# A nanobody against a RelE/ParE family toxin

A phenylalanine on a helix, followed directly by a glutamate, was the landmark of this site on a type II toxin-antitoxin system RelE/ParE family toxin from a Betaproteobacteria bacterium. The binder was a 126-residue nanobody. Every structure and binding effect described here was computed, not measured.

Target sequence: MTRRVILRERAQNDLRSAFEWYESQRRGLGEAFLAAVGERLESIAAFPNANPVIWREMRRAIVSRFPYLVFYIPKAERIDVLAVLHHARNPADWPSR

Starting nanobody: QVQLQESGGGLVQAGGSLRLSCAASGNISSVKAMGWYRQAPGKERELVASITRDGSTNYADSVKGRFTISRDNAKNTVYLQMNSLKPEDTAVYYCAAILKILKYADGTYDGDIAYWGQGTQVTVSS

Co-folded model of the target and the binder:
């Protein structure tokens, strides 16, 4: 059974903000972004250890076609997504837990 | 941006009924589903009911058979008819306009990427 993916509050806010930004650039682009994130989340759920560890147990996955990174921690019974950030963001802004 | 206007909360005796309404406006073309969540003091927010754009519904086990979600596409409004109310239904009820989540095999929406209303209090007295 695939582990449940939980978006923490920061990750939810990150996605909504990016969605609104992409929609302001071109109608439909935000939907394409969320679809690409969804595909990555499904891949993470299926293969939680496939992406590199970047700090302690936190892993980082790349969103296809968009310059965004998904930060997550696979746990025994679930996968917590901590943040979804533009890859140009300062590493100091990356989540610490 | 999506704006949500909730109404219909209040105080009701056990066994009674309430109907919640939530009208959505703004850039609603990307909203895939709408729903209701609730949060009682000291508890985590939980899904109560959701309805997709195509009319598919999902309910929490605790409310099946008592609550019905429906929508009026002409008004971009969703309704939650709450019957046979119990004191444990007491909570703040939040309308949500859901952009995208992973669907689990049981059809539950996580509601993780959503716009939220301000909430409406439902209090069920014994």
């Amino acid at each position: 059974m695939t582990r449940r993916v939980i978006l923490r509050e920061r990750a939810q806010n990150d996605l909504r903000s990016a969605f609104e930004w992409y929609e302001s650039q071109r109608r439909g682009l935000g939907e394409a972004f969320l679809a690409a994130v969804g595909e990555r989340l499904e891949s993470i759920a299926a293969f939680p250890n496939a992406n590199p560890v970047i700090w302690r147990e936190m892993r980082r996955a790349i969103v296809s076609r968009f310059p965004y990174l998904v930060f997550y921690i696979p746990k025994a019974e679930r996968i917590d997504v901590l943040a979804v950030l533009h890859h140009a963001r300062n590493p100091a802004d990356w989540p610490s837990r | 941006q999506v704006q949500l206007q909730e109404s219909g909360g209040g105080l009701v005796q056990a066994g009674g009924s309430l109907r919640l309404s939530c009208a959505a406006s703004g850039n609603i073309s990307s909203v895939k589903a709408m729903g209701w969540y609730r949060q009682a003091p000291g508890k985590e927010r939980e899904l109560v009911a959701s309805i997709t754009r195509d009319g598919s519904t999902n309910y929490a086990d605790s409310v099946k058979g008592r609550f019905t979600i429906s929508r009026d596409n002409a008004k971009n409004t969703v309704y939650l008819q709450m019957n046979s109310l119990k004191p444990e239904d007491t909570a703040v009820y939040y309308c949500a306009a859901i952009l995208k989540i992973l669907k689990y095999a049981d059809g539950t929406y996580d509601g993780d990427i959503a716009y939220w209303g301000q909430g409406t209090q439902v209090t069920v007295s014994s």

Numbering is sequential along each chain, with no antibody scheme. At the start, the binder's Ser30 (CDR1) and Leu99 (CDR3) packed on that phenylalanine, Phe19, and its Lys32 (CDR1) formed a salt bridge with target Glu31. Further along CDR3, Tyr104 and Asp110 met target Arg4, Ile113 lay on target Leu15 and Leu34, and Tyr115 engaged target Arg16 and Glu20.

## Y104E + D112E

By the model's reckoning, Y104E + D112E bound about as well as the starting design, which was kept. Glu104 gave up the tyrosine's packing on target Arg4 and only grazed target Glu42 and Ala45, while Glu112 lost a faint contact with target Gln12. New packing of binder Leu102 on target Leu7 may have compensated.

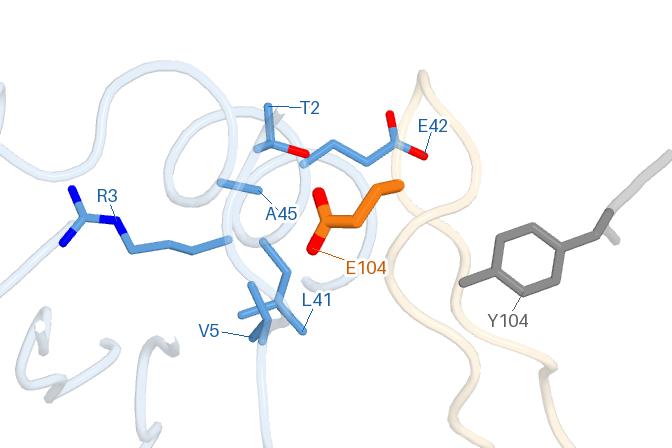
Y104E near target Val5, Glu42 and Ala45, with the old binder laid onto the new pose; close-ups show old side chains in gray, new ones in orange and target residues in blue. In every panel, a dashed line is a polar contact in that particular model; the discussion ignores those that don't recur across predictions.

## T108S + D112A

For T108S + D112A, the prediction was an improvement, and this mutant became the best design so far. Neither threonine nor serine at CDR3 position 108 held a steady contact, and position 112 traded a light touch on target Gln12 for one on target Leu7. Removing a charge near a hydrophobic surface may have helped, but the contacts did not explain the gain.

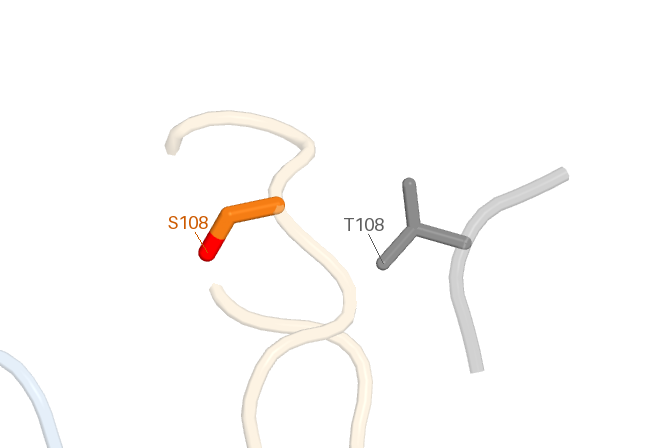
T108S, with the old binder laid onto the new pose and no target residue close enough to draw.

## S30Y + L99V

After S30Y + L99V, the binder was expected to bind more loosely than the best design so far. The bulky Tyr30 left target Phe19 for Glu20, Glu23 and Ser24, hydrogen bonding to the last one's backbone. The shorter Val99 kept target Phe19 but no longer reached Leu34. The pose shifted, and despite some new contacts, binder Asp110 lost its salt bridge to target Arg4.

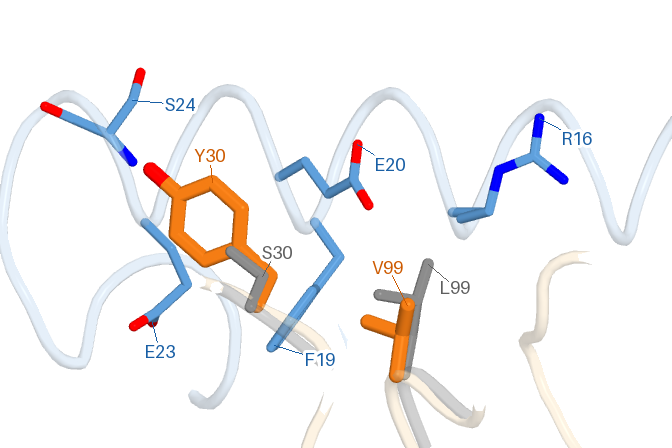
S30Y + L99V near target Phe19, Glu20, Glu23 and Ser24, with the old binder laid onto the new pose.

## L99Y + Y104F

With L99Y + Y104F, the modelled grip was far worse, and no reliable pose emerged. In the best design so far, Leu99 spanned target Phe19 and Leu34, while Tyr104 packed on target Arg4 and Val5 and hydrogen bonded to the Val5 backbone. Crowding at 99 or the missing hydroxyl at 104 could have been responsible.

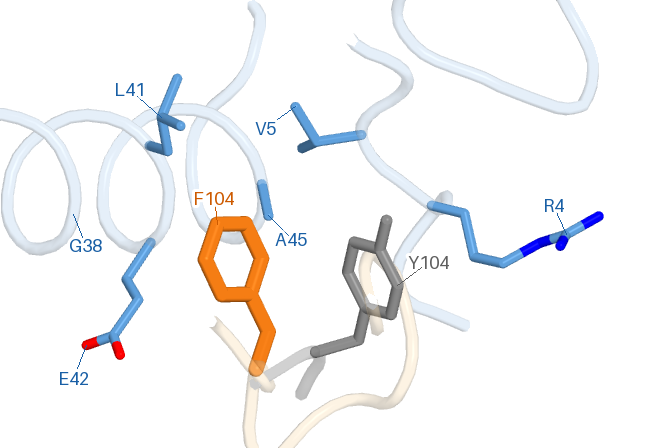
Y104F near target Arg4 and Val5, with the mutant laid onto the earlier design's pose.

## S30D + I113V

When S30D + I113V was made, predicted binding was poorer. Asp30 still packed on target Phe19 but brought a negative charge close to target Glu23, a plausible source of repulsion. Val113 kept target Leu15 and Leu34 and added Arg16. Elsewhere, the binder's Lys32 salt bridge disappeared, as did Leu99's packing on target Leu34 and Leu102's on target Leu41.

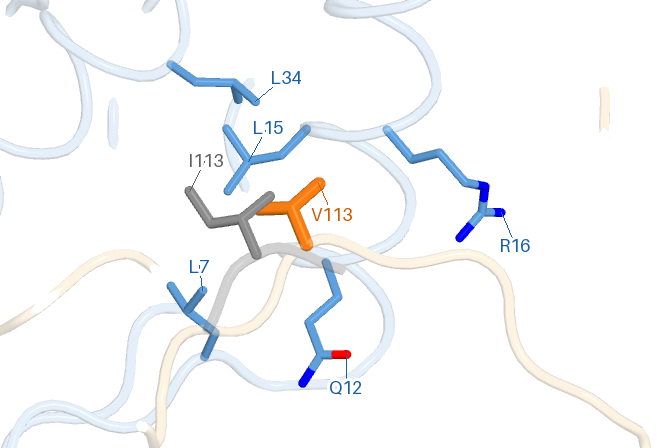
I113V among target Gln12, Leu15, Arg16 and Leu34.

## Y104I + Y115Q

Y104I + Y115Q was probably a much worse binder, and the model could not place it with confidence. Isoleucine could not repeat a side-chain hydrogen bond to target Val5, and glutamine lacked the ring that had lain on target Arg16 and Glu20. Their separate costs were unknown.

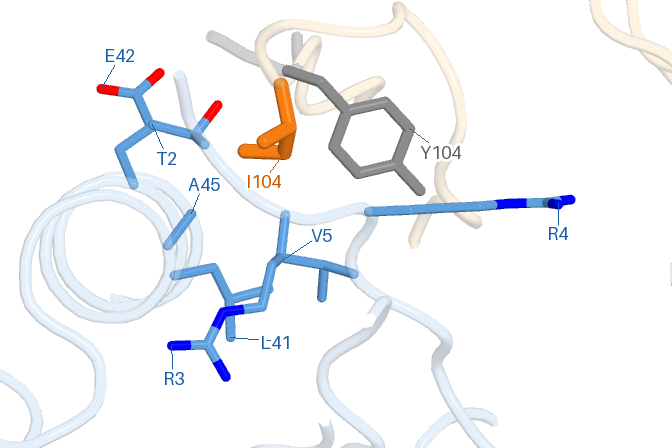
Y104I near target Arg4, Val5, Leu41 and Glu42.

## K32T + Y104G

The model rated K32T + Y104G level with the best design so far, which stayed in place. Thr32 lost the salt bridge to target Glu31, and Gly104 left target Arg4 and Val5, just brushing Glu42. In a shifted pose, binder Lys100 took over the bridge to Glu31, which may have offset the losses. Neither Lys32 nor Tyr104 was indispensable in this design.

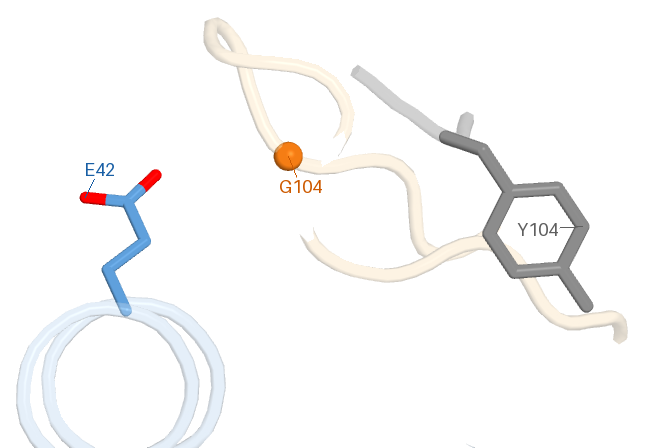
Y104G near target Glu42, with the old binder laid onto the new pose.

## S30T + K32I

The computed verdict on S30T + K32I was a large setback, with no dependable pose. Isoleucine could not pair with target Glu31, and threonine added a methyl where serine had met target Phe19. Since the previous mutant had tolerated losing Lys32, the missing charge alone seemed an insufficient explanation.

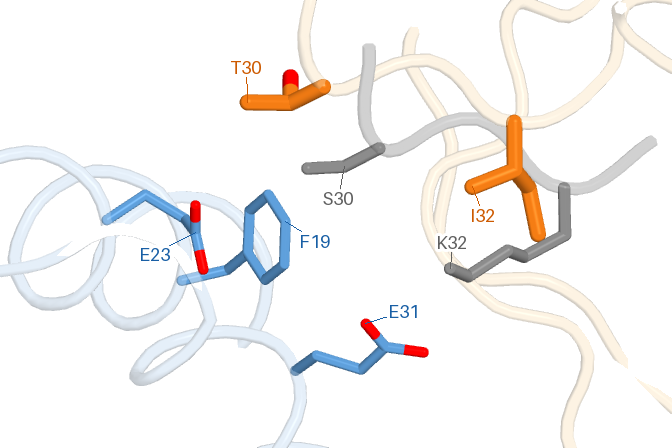
S30T + K32I near target Phe19, Glu23 and Glu31.

## L99Y + Y115H

After L99Y + Y115H, predicted binding loosened. Tyr99 kept target Phe19 but exchanged Leu34 for packing and a hydrogen bond on Glu20. His115 preserved the hydrogen bond to target Glu20 without the tyrosine's packing on Arg16 and Glu20. The pose moved, costing the salt bridge to target Arg4 and binder Ala114's backbone bond to target Arg16. The new polar contacts apparently did not cover these losses.

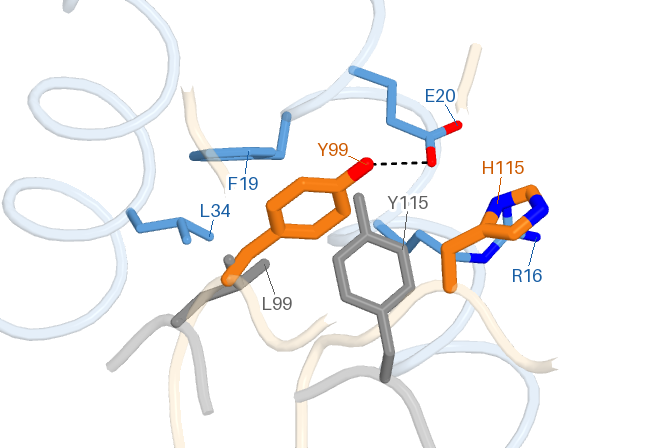
L99Y + Y115H near target Arg16, Phe19, Glu20 and Leu34.

## Y104K + D110P

With Y104K + D110P, the binder gripped the target less well in the model. Lys104 packed on target Arg4 and hydrogen bonded to the backbone of Thr2 instead of Val5. Pro110 touched target Arg4 but could not form a salt bridge. That arginine thus lost an acidic partner and gained a basic neighbor, probably a poor exchange.

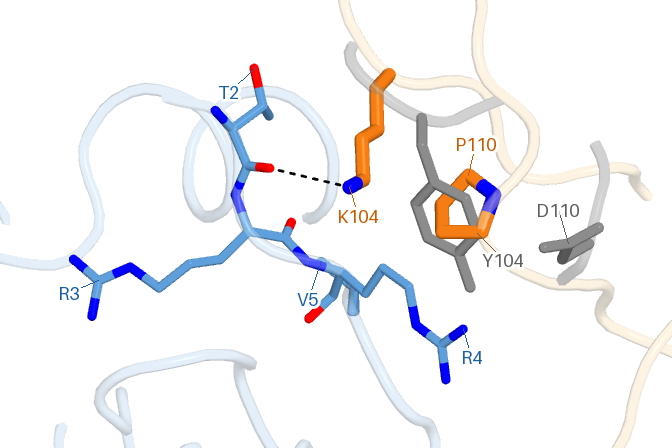
Y104K + D110P beside target Thr2, Arg3, Arg4 and Val5.

## L99M + Y104H

Once L99M + Y104H was introduced, binding was expected to be poorer, and the pose became uncertain. Flexible methionine may have fitted target Phe19 and Leu34 less well than leucine, and histidine offered a shorter reach toward target Val5. Neither idea could be checked without a trustworthy pose.

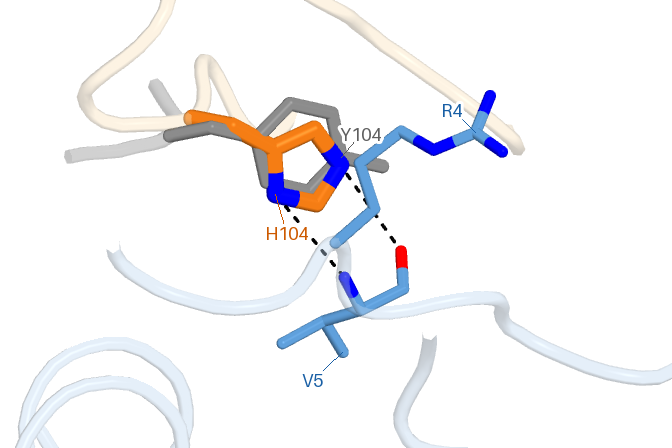
Y104H near target Arg4 and Val5.

## K103N + A114F

K103N + A114F was predicted to be a much better binder and became the best design so far. Lys103 had only skimmed target Glu42, and Asn103 made no steady contact. Phe114 kept alanine's backbone hydrogen bond to target Arg16. The pose shifted so that binder Ile101 packed on target Leu34 and Val37, and binder Leu102 replaced Tyr104 in packing on target Val5. The gain may have come from this reseating of CDR3 on hydrophobic surface, but neither change was tested alone.

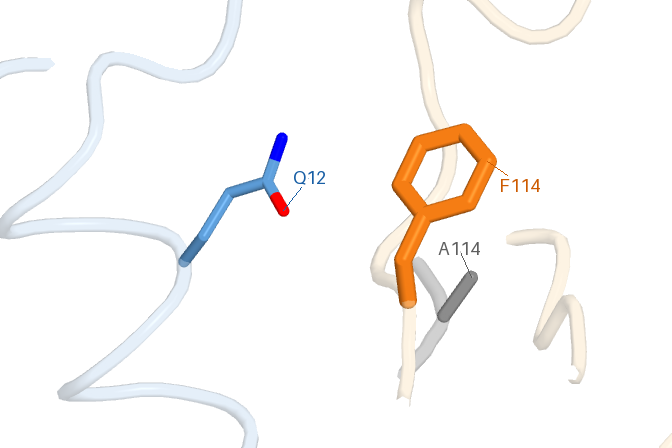
A114F near target Gln12.

## D110E + Y115H

By the model's estimate, D110E + Y115H was far weaker than the new best design so far and had no convincing pose. Asp110 had packed on target Arg4 and Ile6 and formed the salt bridge to Arg4. Glutamate kept the charge but lengthened the reach, while histidine shrank the ring that had met target Arg16 and Glu20. Either could have spoiled the fit.

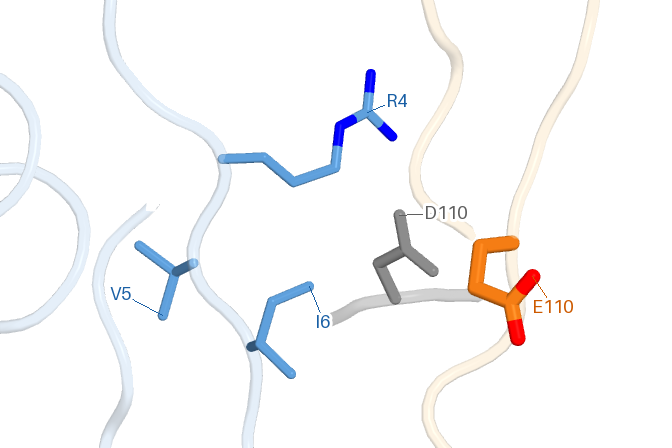
D110E near target Arg4, Val5 and Ile6, with the mutant laid onto the earlier design's pose.

## K100L + I113L

For K100L + I113L, the calculation showed an improvement, and both changes were carried forward. Lys100 had held no steady contact, whereas Leu100 packed on target Gly38, where the absent side chain leaves room for a nonpolar group. Leu113 kept target Gln12, Leu15 and Leu34 but let go of Arg16. Binder Asn27 gained target Phe19 and Asn103 a backbone hydrogen bond to target Glu42, although Ile101 lost its packing. Replacing an idle charge with a hydrophobic contact plausibly contributed.

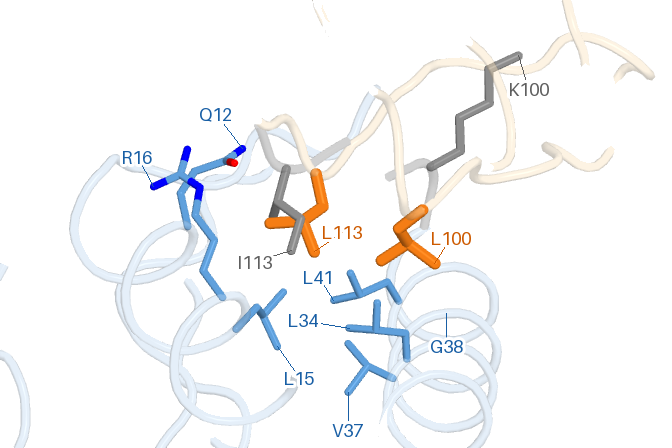
K100L + I113L near target Leu15, Leu34, Val37 and Gly38.

## Y104G + Y115H

After Y104G + Y115H, expected binding fell sharply, and the model found no secure placement. Tyr104 had by now packed on target Thr2, Arg4 and Ala45 and bonded to the Val5 backbone. Glycine had been tolerated there earlier, which cast suspicion on His115, though the surrounding loop had since changed.

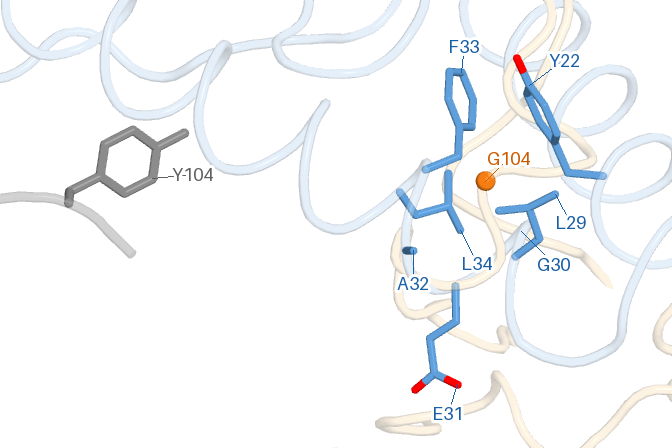
Y104G near target Tyr22, Glu31 and Leu34, with the mutant laid onto the earlier design's pose.

## L100F + N103L

With L100F + N103L, the predicted grip worsened. Phe100 reached beyond target Gly38 to Leu7, Leu15, Leu34, Val37 and Leu41, and Leu103 swapped the backbone bond with target Glu42 for one with Met1. Meanwhile, binder Gln1, Asn27 and Leu99 lost target Glu20, Phe19 and Leu34, respectively. Richer packing at one spot may have come at the expense of the rest.

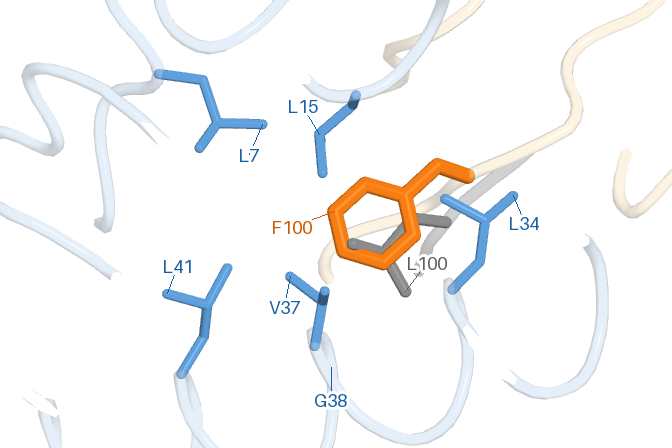
L100F among target Leu7, Leu15, Leu34, Val37, Gly38 and Leu41.

## N27E + Y104V

When N27E + Y104V was made, computed binding was much poorer, with no credible pose. Asn27 in CDR1 had packed on target Phe19, so glutamate may have been repelled by the nearby target Glu20 and Glu23. Valine also removed the ring that had packed on target Thr2, Arg4 and Ala45.

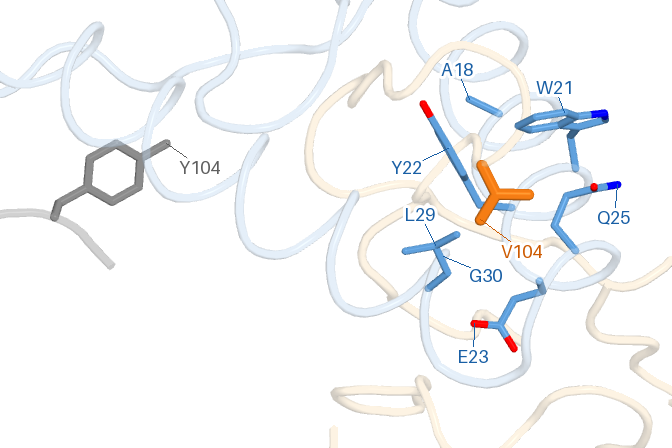
Y104V near target Trp21, Tyr22 and Glu23, with the mutant laid onto the earlier design's pose.

## L102P + Y115H

L102P + Y115H was probably a far worse binder, again without a firm pose. Leu102 had packed between a strand and a helix of the target, on Val5, Gly38, Leu41 and Glu42. Proline would shorten that reach and constrain CDR3, but His115, present only in losing mutants, could also have been the cause.

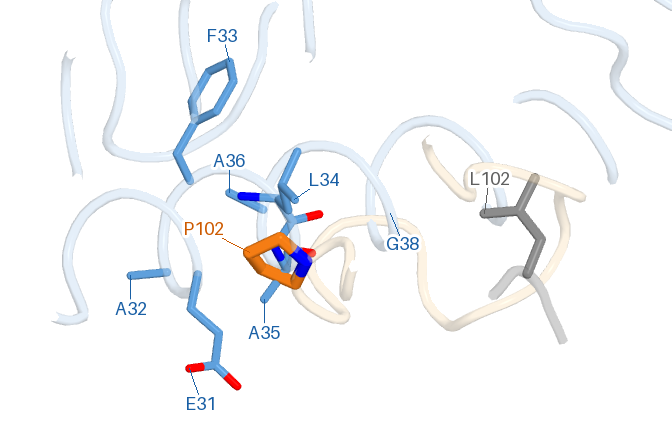
L102P near target Glu31, Leu34 and Gly38, with the mutant laid onto the earlier design's pose.

## The final design and what the target favored

The overall best carried K100L + K103N + T108S + D112A + I113L + A114F, all in CDR3. It was predicted to bind far better than the start, with a confidently modelled interface.

Final nanobody: QVQLQESGGGLVQAGGSLRLSCAASGNISSVKAMGWYRQAPGKERELVASITRDGSTNYADSVKGRFTISRDNAKNTVYLQMNSLKPEDTAVYYCAAILLILNYADGSYDGALFYWGQGTQVTVSS

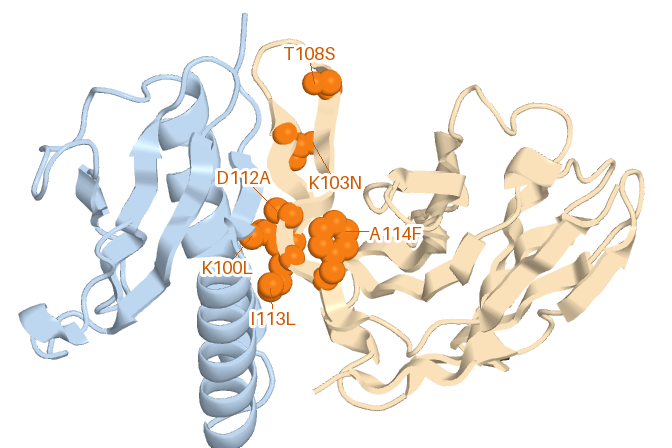
The whole final complex, with the target in pale blue, the binder in pale orange and side chains that differ from the start as orange spheres.

The predictions favored a nonpolar center, with binder leucines at 99 against target Phe19 and Leu34, at 100 against Gly38, at 102 against Val5 and Leu41, and at 113 against Leu15 and Leu34. Around it, they favored binder Asp110 and Ser108 facing target Arg4, and Tyr115 packing on target Arg16 while hydrogen bonding to Glu20. Binder Ala112 and Phe114 added backbone bonds to target Gln12, and Phe114 to Arg16 as well. The binder's Tyr104 by target Arg4 and Val5, and its Lys32 by target Glu31, were reasonable to keep, though replaceable in an earlier design.

The predictions argued against acidic binder residues at 27 or 30, extra bulk at 30, proline at 102 or 110, phenylalanine at 100 together with leucine at 103, and any tested replacement of Leu99 or Tyr115. Because every change came paired with another, these preferences remained inferences.